# Shaping an antibody against a DUF952 protein

The starting design is an antibody Fv that rests mainly on its heavy chain (VH) loops, with a small contribution from the light chain (VL). Its target is a DUF952 domain-containing protein from Aquisalinus. All structures and binding outcomes here are computed predictions, not measurements.

Target: MEPTIIYRLLTEEDWSAARADALVPRRAIDEADGYFHLSAENQLIETANLHFDGTDTLFALGFDAAALEADLKWEMAPKRGQEFPHFYGDALRVKHADRLLRLDRRPGGSFAVTGMDSL

Starting design: VH: EVQLVQSGAEVKKPGSSVKVSCKASGGTLYYYKVSWVRQAPGQGLEWMGGYKPQAGVANYAQKFQGRVTITADESTSTAYMELSSLRSEDTAVYYCARMEYTDDDGSYSGGRFLGYWGQGTLVTVSS VL: DIQMTQSPSSLSASVGDRVTITCRASQSIETFLNWYQQKPGKAPKLLIYDASTLQSGVPSRFSGSGSGTDFTLTISSLQPEDFATYYCQQVYSAISTFGQGTKLEIK

Co-folded model of the target and the binder:
Amino acid sequence: MEPTIIYRLLTEEDWSAARADALVPRRAIDEADGYFHLSAENQLIETANLHFDGTDTLFALGFDAAALEADLKWEMAPKRGQEFPHFYGDALRVKHADRLLRLDRRPGGSFAVTGMDSL
Amino acid sequence: EVQLVQSGAEVKKPGSSVKVSCKASGGTLYYYKVSWVRQAPGQGLEWMGGYKPQAGVANYAQKFQGRVTITADESTSTAYMELSSLRSEDTAVYYCARMEYTDDDGSYSGGRFLGYWGQGTLVTVSS
Amino acid sequence: DIQMTQSPSSLSASVGDRVTITCRASQSIETFLNWYQQKPGKAPKLLIYDASTLQSGVPSRFSGSGSGTDFTLTISSLQPEDFATYYCQQVYSAISTFGQGTKLEIK
Repeated sequence: MEPTIIYRLLTEEDWSAARADALVPRRAIDEADGYFHLSAENQLIETANLHFDGTDTLFALGFDAAALEADLKWEMAPKRGQEFPHFYGDALRVKHADRLLRLDRRPGGSFAVTGMDSL
Repeated sequence: EVQLVQSGAEVKKPGSSVKVSCKASGGTLYYYKVSWVRQAPGQGLEWMGGYKPQAGVANYAQKFQGRVTITADESTSTAYMELSSLRSEDTAVYYCARMEYTDDDGSYSGGRFLGYWGQGTLVTVSS
Repeated sequence: DIQMTQSPSSLSASVGDRVTITCRASQSIETFLNWYQQKPGKAPKLLIYDASTLQSGVPSRFSGSGSGTDFTLTISSLQPEDFATYYCQQVYSAISTFGQGTKLEIK
């Protein structure tokens, strides 16, 4: 049985800060909404394409959903018509990540996963 | 169409508290941050705080921290703002407003704004 | 809290004039800046969101520009119905703030 992995999208700047602090930085939207915004694997590319138009490289830090379960809620995003994983914990720690994905924008404008490191 | 209907005008004495209600129809408050914005006579708009029922998280402007509490009752689709230790300078029209989003998740969206407003509630504080 | 400073506090202009109102943030708010119009006795009405995106139903004579800390609302040809007070609002932080407002009077 494979674990369910959920992802935090990070810009290069976000990833650089996360490595330095060992903590995933909150974005302004996380503070405003009251949780870390995360993505399921099948939501990752669409979310990258919709929300990260200003960059060609992203990272996705993957966490075992079971490890976050105490503070994890799957909640509806009404316009997307899907539930998204929201992490209500105080901190999302880099050392607890399961993997790191690299995403690059293809010539057609859509992101694709181009690399993966087990962590 | 979403409509926000607020409770009626109130007259209060200094040192007391007021609780203003904001009932939504034609939509829910659950997924949306409900903000409270006040406007004293002849003055500008002043954001007081917001509450997101889904997250159960409130944020308050520094000026009102400790005096304002914003809550919601999901069963009645009603948000509340309570302001305590009232002073004469708290005389104002109090608005509720629902934060709208141009996308579903809102992760990088700059498309968030107060799109639906209540009619306003005049609270007068006088001795 | 992020401070929003609007300029000018008031102005008078004639029908047909080009009007410019500015808003400055105390720190970068990227493009998380809205403009509202408020007429006496009414709740505010959204004009522009995300610094420059015109809300549906708002006349094309309204435009917004800027990013970071400096933002501008422009009315290209002032109409009689544009007599109102205008507010900027940052929605970058969980704690939002409005500018103090700009009262526009029609001569």

Numbering is sequential along each chain. Binder residues carry VH or VL; all others belong to the target. Initially, CDR-H1 lies against Met76 and Pro78, CDR-H2 meets Asp33 to Tyr35 and Glu75, and CDR-H3 stretches from His51 and Phe52 to Lys79 and Arg80. CDR-L3 touches Glu31 and Ala32. Each round edits the current lead and is judged against it.

## CDR-H3 and CDR-L3

Round 1. Evaluate VH Ser107Met with VL Tyr92Arg: better binder, worse binder, or equivalent?

Prediction: Better binder, and both edits carry forward.

VH 107 leaves His51 to settle against His37 and Phe84. Where tyrosine only grazed Ala28, VL Arg92 forms a salt bridge with Glu31 and a backbone hydrogen bond with Ala32. The pose shifts, and VH Lys52 releases Asp33 and Tyr35. Either nonpolar packing or charge pairing could explain the gain.

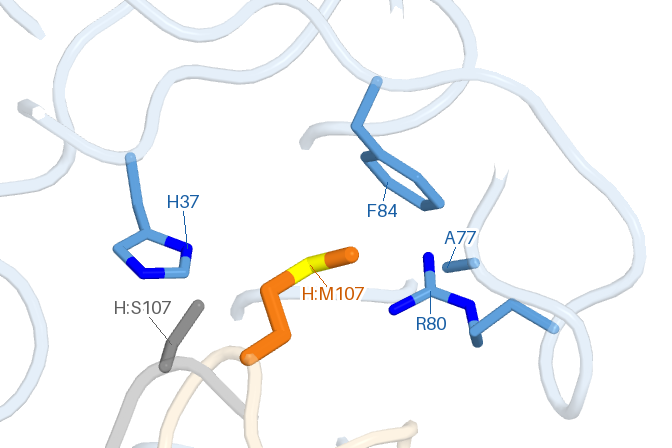
VH Ser107Met overlaid in the new pose near His37 and Phe84, with the old side chain gray, the new orange and target residues blue. Throughout, dashed lines are the polar contacts of just the one model drawn; the text counts only contacts that most of the models share.

## CDR-H2 and its partner loops

Round 2. Does VH Lys52Tyr with VH Arg112His cost us anything in binding?

Prediction: Yes, a great deal.

In the current lead, VH Lys52 pairs with Glu75 and VH Arg112 with Asp33. The variant has no reliable placement, plausibly because neither replacement offers these acids a dependable positive charge.

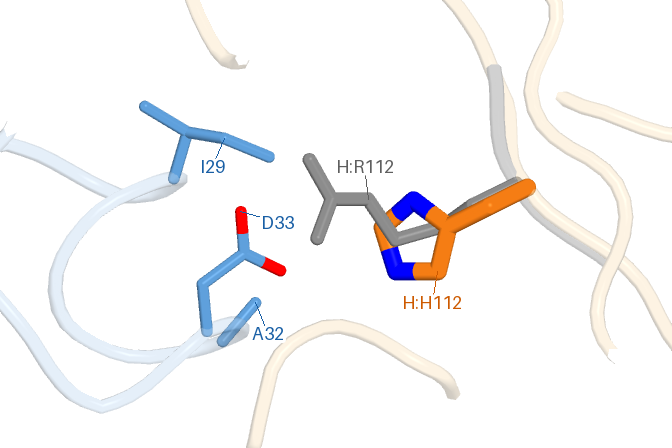
VH Arg112His with target Ile29, Ala32 and Asp33.

Round 3. Before VH Ala55Asn and VL Ala94Ile go on the order sheet, do they hurt binding?

Prediction: No, they are essentially neutral. The current lead stays.

VH 55 trades backbone hydrogen bonds with Lys73 and Glu75 for a bond to Tyr88. VL 94 trades its backbone bond with Glu31 for packing against Ala32. Gains and losses may cancel.

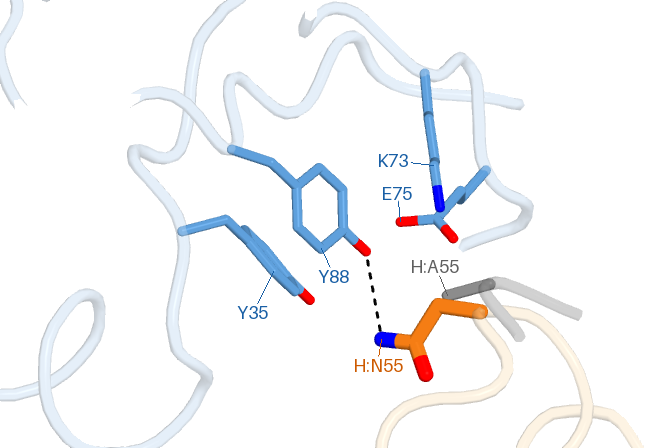
VH Ala55Asn with target Lys73, Glu75 and Tyr88.

Round 4. Is the binder better, worse or equivalent with VH Tyr32Trp and VH Ala55Asp?

Prediction: Far worse.

VH Tyr32 only brushes Pro78, while the VH Ala55 backbone bonds to Lys73 and Glu75. Aspartate might repel Glu75, or tryptophan might crowd its surroundings, but no trustworthy pose emerges to tell us.

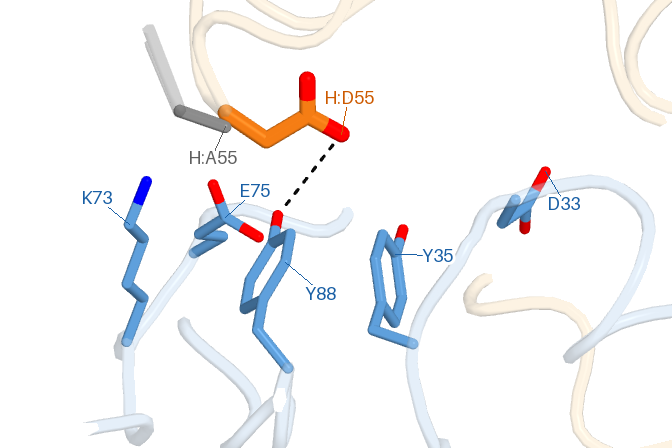
VH Ala55Asp with target Asp33, Lys73 and Glu75.

Round 5. Do VH Ala55Gln and VH Tyr108Phe cost any binding?

Prediction: Yes, binding weakens.

VH Gln55 reaches the Asp33 backbone and Tyr88, giving up the bonds to Lys73 and Glu75. VH Tyr108 nestles among Ile29, Thr47, His51 and Phe52, whereas phenylalanine retains only Phe52. The hydroxyl may help seat the ring on this partly polar patch.

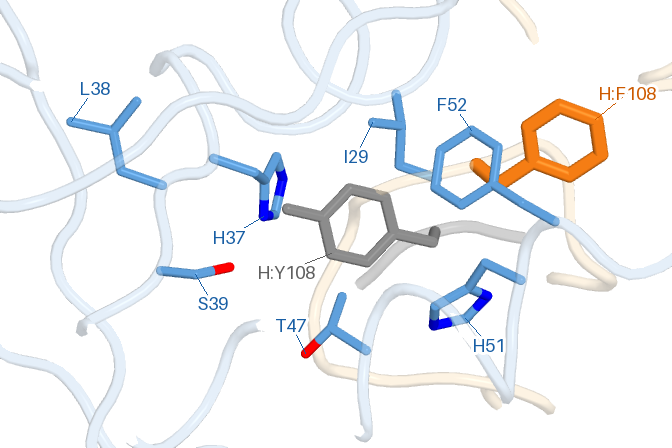
VH Tyr108Phe with target Ile29, Thr47, His51 and Phe52.

## CDR-H1, CDR-L1 and the aromatic contacts

Round 6. Before we order VH Tyr31Asn with VL Glu30Pro, does the pair hurt binding?

Prediction: Yes, binding suffers badly.

VH Tyr31 covers Met76 and Pro78, and VL Glu30 skims Ala28. The variant finds no convincing pose. Asparagine may be too small and polar for that nonpolar surface, or proline may distort CDR-L1.

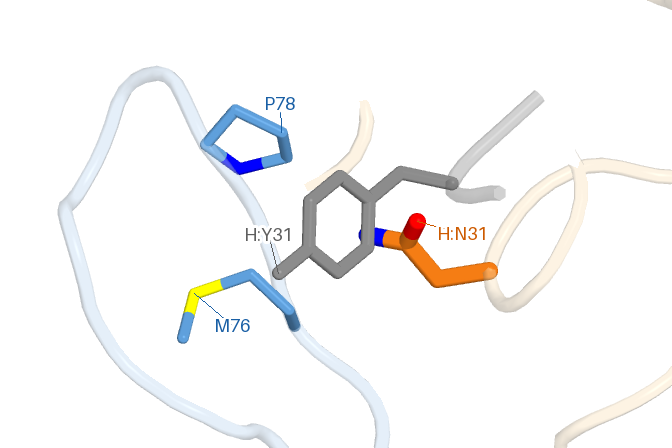
VH Tyr31Asn with target Met76 and Pro78.

Round 7. Evaluate VH Tyr108Phe with VL Phe32Asn: better, worse or equivalent?

Prediction: Worse binder.

VH Phe108 again keeps Phe52 alone of its former partners, this time adding Thr11 and Arg27. VL 32 goes from lying against Ala28 and Ile29 to scarcely reaching Ala28. The VH Arg112 salt bridge to Asp33 also disappears, so several losses may contribute.

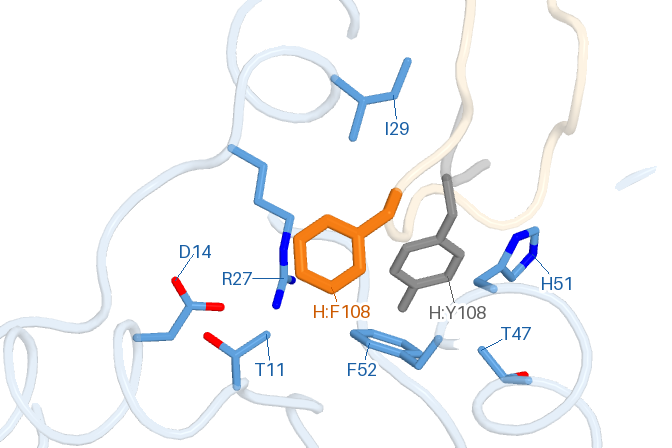
VH Tyr108Phe with target Thr11, Arg27, His51 and Phe52.

## CDR-H3 and the target loop around Lys79

Round 8. Is there a binding cost to VH Tyr31Phe with VH Asp105Ala?

Prediction: Yes, a large one.

VH Asp105 lies along Ala77 to Lys79 and hydrogen-bonds to the Lys79 backbone, which alanine's side chain cannot do. VH Phe31 keeps a ring for Met76 and Pro78 but lacks the hydroxyl. The variant cannot be placed with confidence, and either edit could be responsible.

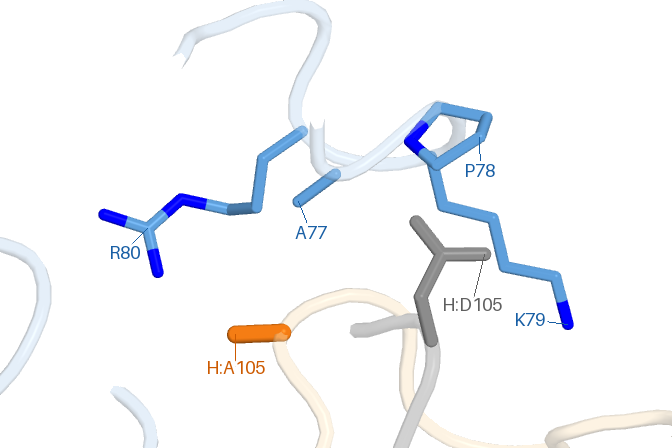
VH Asp105Ala overlaid on the earlier pose, beside target Ala77 to Arg80.

Round 9. Before ordering VH Asp105Gly with VH Arg112Gly, should we expect harm to binding?

Prediction: Yes, binding suffers.

VH Gly105 loses the Lys79 bond and only grazes Ala77, Arg80 and Phe84. VH Gly112 lets go of Ala32 and Asp33. Besides removing side chains, the glycines probably loosen the loop.

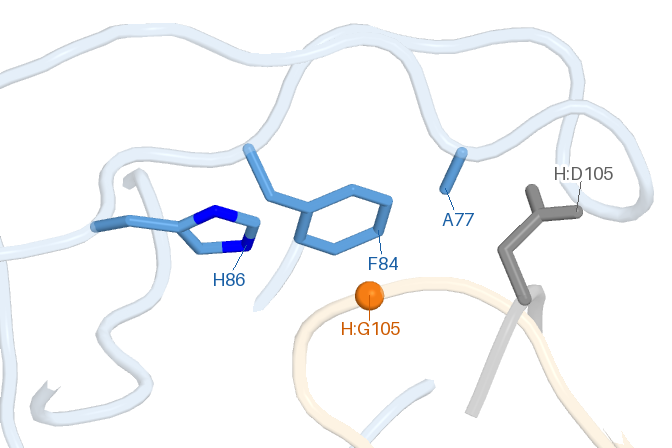
VH Asp105Gly overlaid in the new pose, with target Ala77, Phe84 and His86.

Round 10. Evaluate VH Asp105Leu alone: better, worse or equivalent?

Prediction: Worse binder.

Leucine leaves Ala77 to Lys79 for Phe84, and VH Met107 loses His37. Nonpolar packing apparently cannot replace the carboxylate's bond to the target backbone.

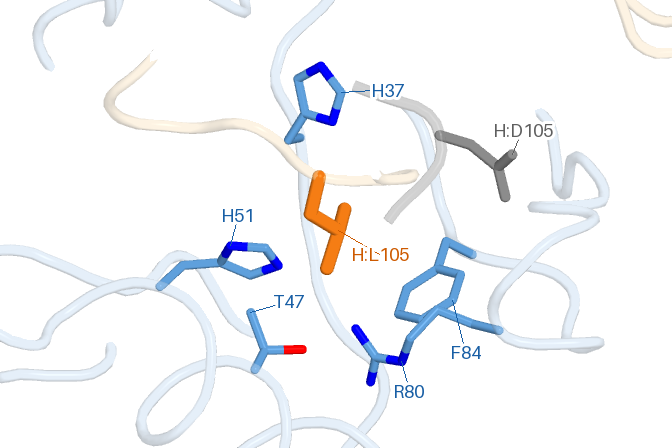
VH Asp105Leu overlaid in the new pose, with target His37, Arg80 and Phe84.

## Around target His37

Round 11. Does VH Met107Glu cost us any binding?

Prediction: No, it gains binding and joins the current lead.

Methionine simply rests against His37 and Phe84. Glutamate keeps Phe84 while hydrogen-bonding to His37 and His86, and VH Tyr101 gains a bond to Asp33. Histidines can donate hydrogen bonds to a carboxylate, which may explain the benefit in this version of the loop.

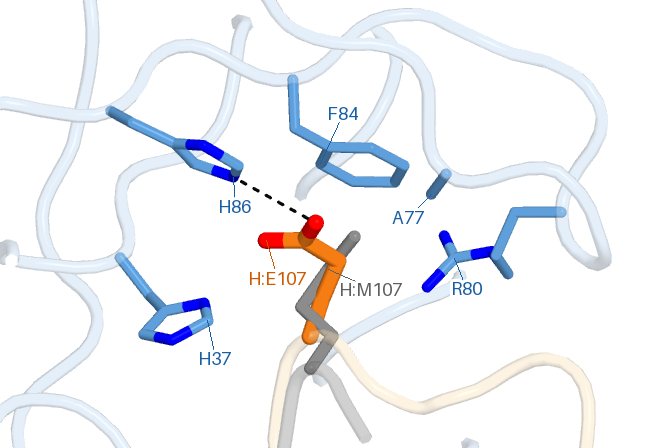
VH Met107Glu with target His37, Phe84 and His86.

Round 12. Before VH Tyr31Gln and VH Asp105Tyr go on the order sheet, do they hurt binding?

Prediction: Yes, severely.

No dependable pose results. Glutamine removes the ring that meets Met76. VH Asp105 has no persistent contact in the current lead, so any harm from tyrosine there may come through bulk or loop shape.

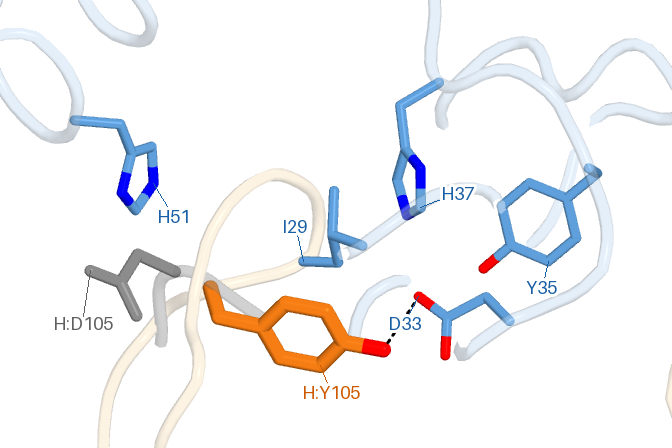
VH Asp105Tyr with target Asp33, Tyr35, His37 and His51.

## The target helix around Asp33

Round 13. Evaluate VH Thr102Pro with VL Ala94Val: better, worse or equivalent?

Prediction: Better binder, and both edits are kept.

VH 102 retains its backbone bond to Lys79, and proline may stiffen the loop. VL 94 exchanges backbone bonds with Glu31 and Ala32 for packing against Asp33. Elsewhere, VH Tyr31 regains Pro78 and the VH Asp105 backbone bonds to Arg80, though the VH Glu107 side chain loses its His37 bond. Neither edit can be credited alone.

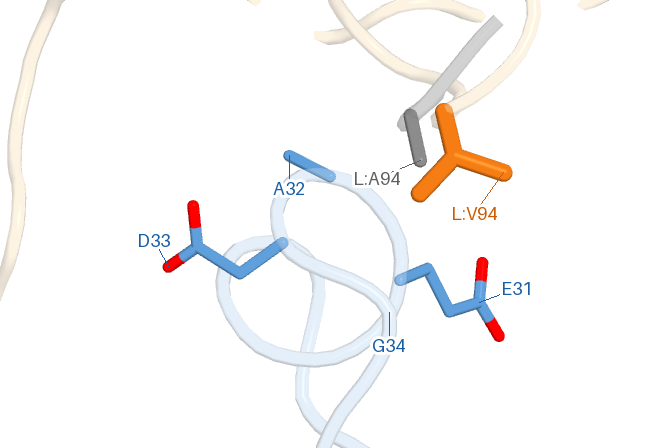
VL Ala94Val with target Glu31 to Gly34.

Round 14. Do VH Tyr101Phe and VH Arg112Tyr cost anything in binding?

Prediction: Yes, some binding is lost.

VH 101 moves from glancing contact with Asp33 and Lys79 onto Pro78. VH Tyr112 touches Ile29 and hydrogen-bonds to Asp33, but the salt bridge is gone. A neutral donor may be a poor substitute for arginine's charge.

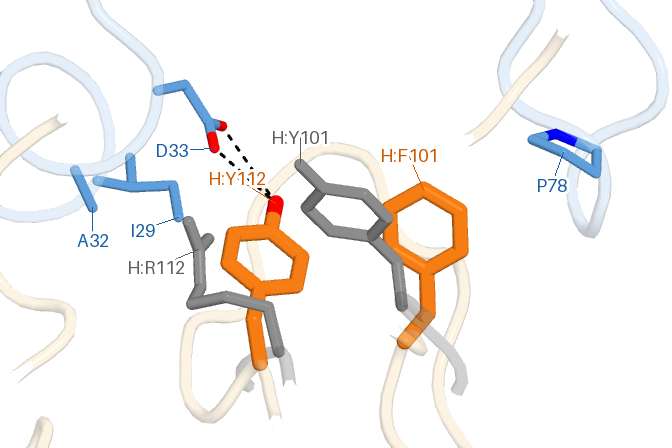
VH Arg112Tyr and VH Tyr101Phe with target Ile29, Asp33 and Pro78.

Round 15. Before we order VL Ser93Thr, does it hurt binding?

Prediction: No, it is essentially neutral, and it is not kept.

Both side chains only skim Glu31 and Ala32, so the added methyl seems to have little to engage.

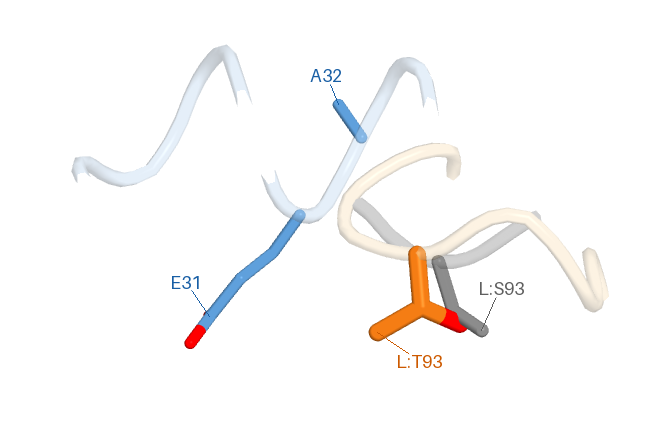
VL Ser93Thr with target Glu31 and Ala32.

## CDR-H3 and target Phe84

Round 16. Evaluate VH Glu107Met with VH Phe113Tyr: better, worse or equivalent?

Prediction: Better binder, and both edits are kept.

VH Glu107, by now bonded to His37 and Ser39 and lying against Thr47 and His51, gives way to a methionine resting on Phe84. Neither residue at VH 113 holds a target contact. The contacts do not explain the gain. Since round 11 favors glutamate, the difference may lie in VH Tyr113 or the edits from round 13.

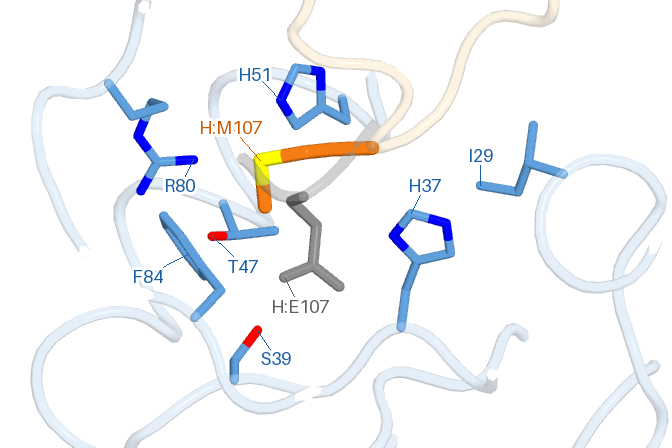
VH Glu107Met with target His37, Ser39, Thr47, His51 and Phe84.

## The whole interface

The best design comes from round 16 and is predicted to bind far better than the start. It carries VH Thr102Pro, VH Ser107Met, VH Phe113Tyr, VL Tyr92Arg and VL Ala94Val.

Final design: VH: EVQLVQSGAEVKKPGSSVKVSCKASGGTLYYYKVSWVRQAPGQGLEWMGGYKPQAGVANYAQKFQGRVTITADESTSTAYMELSSLRSEDTAVYYCARMEYPDDDGMYSGGRYLGYWGQGTLVTVSS VL: DIQMTQSPSSLSASVGDRVTITCRASQSIETFLNWYQQKPGKAPKLLIYDASTLQSGVPSRFSGSGSGTDFTLTISSLQPEDFATYYCQQVRSVISTFGQGTKLEIK

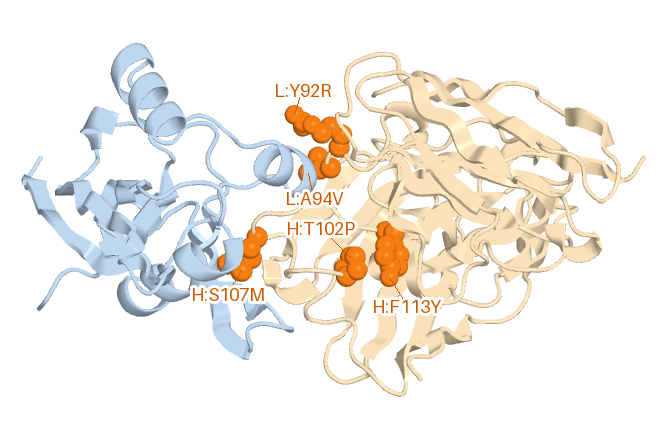
The final complex, with the target pale blue, the binder pale orange and side chains that differ from the start as orange spheres.

The predictions favor positive charges facing the target's acids: VH Lys52 at Glu75, VH Arg112 at Asp33 and VL Arg92 at Glu31. They favor aromatic cover from VH Tyr31 on Met76, VH Tyr108 on His51 and Phe52, and VL Phe32 on Ala28 and Ile29. Aspartate suits VH 105, beside the backbone of Lys79 and Arg80, while VH 107 takes methionine or glutamate depending on its surroundings.

They disfavor neutralizing VH Lys52 or VH Arg112, replacing VH Asp105, stripping those aromatics of rings or hydroxyls, and putting aspartate or glutamine at VH 55. Most of these lessons come from paired edits, so the clearest is to keep the small acidic side chain at VH 105.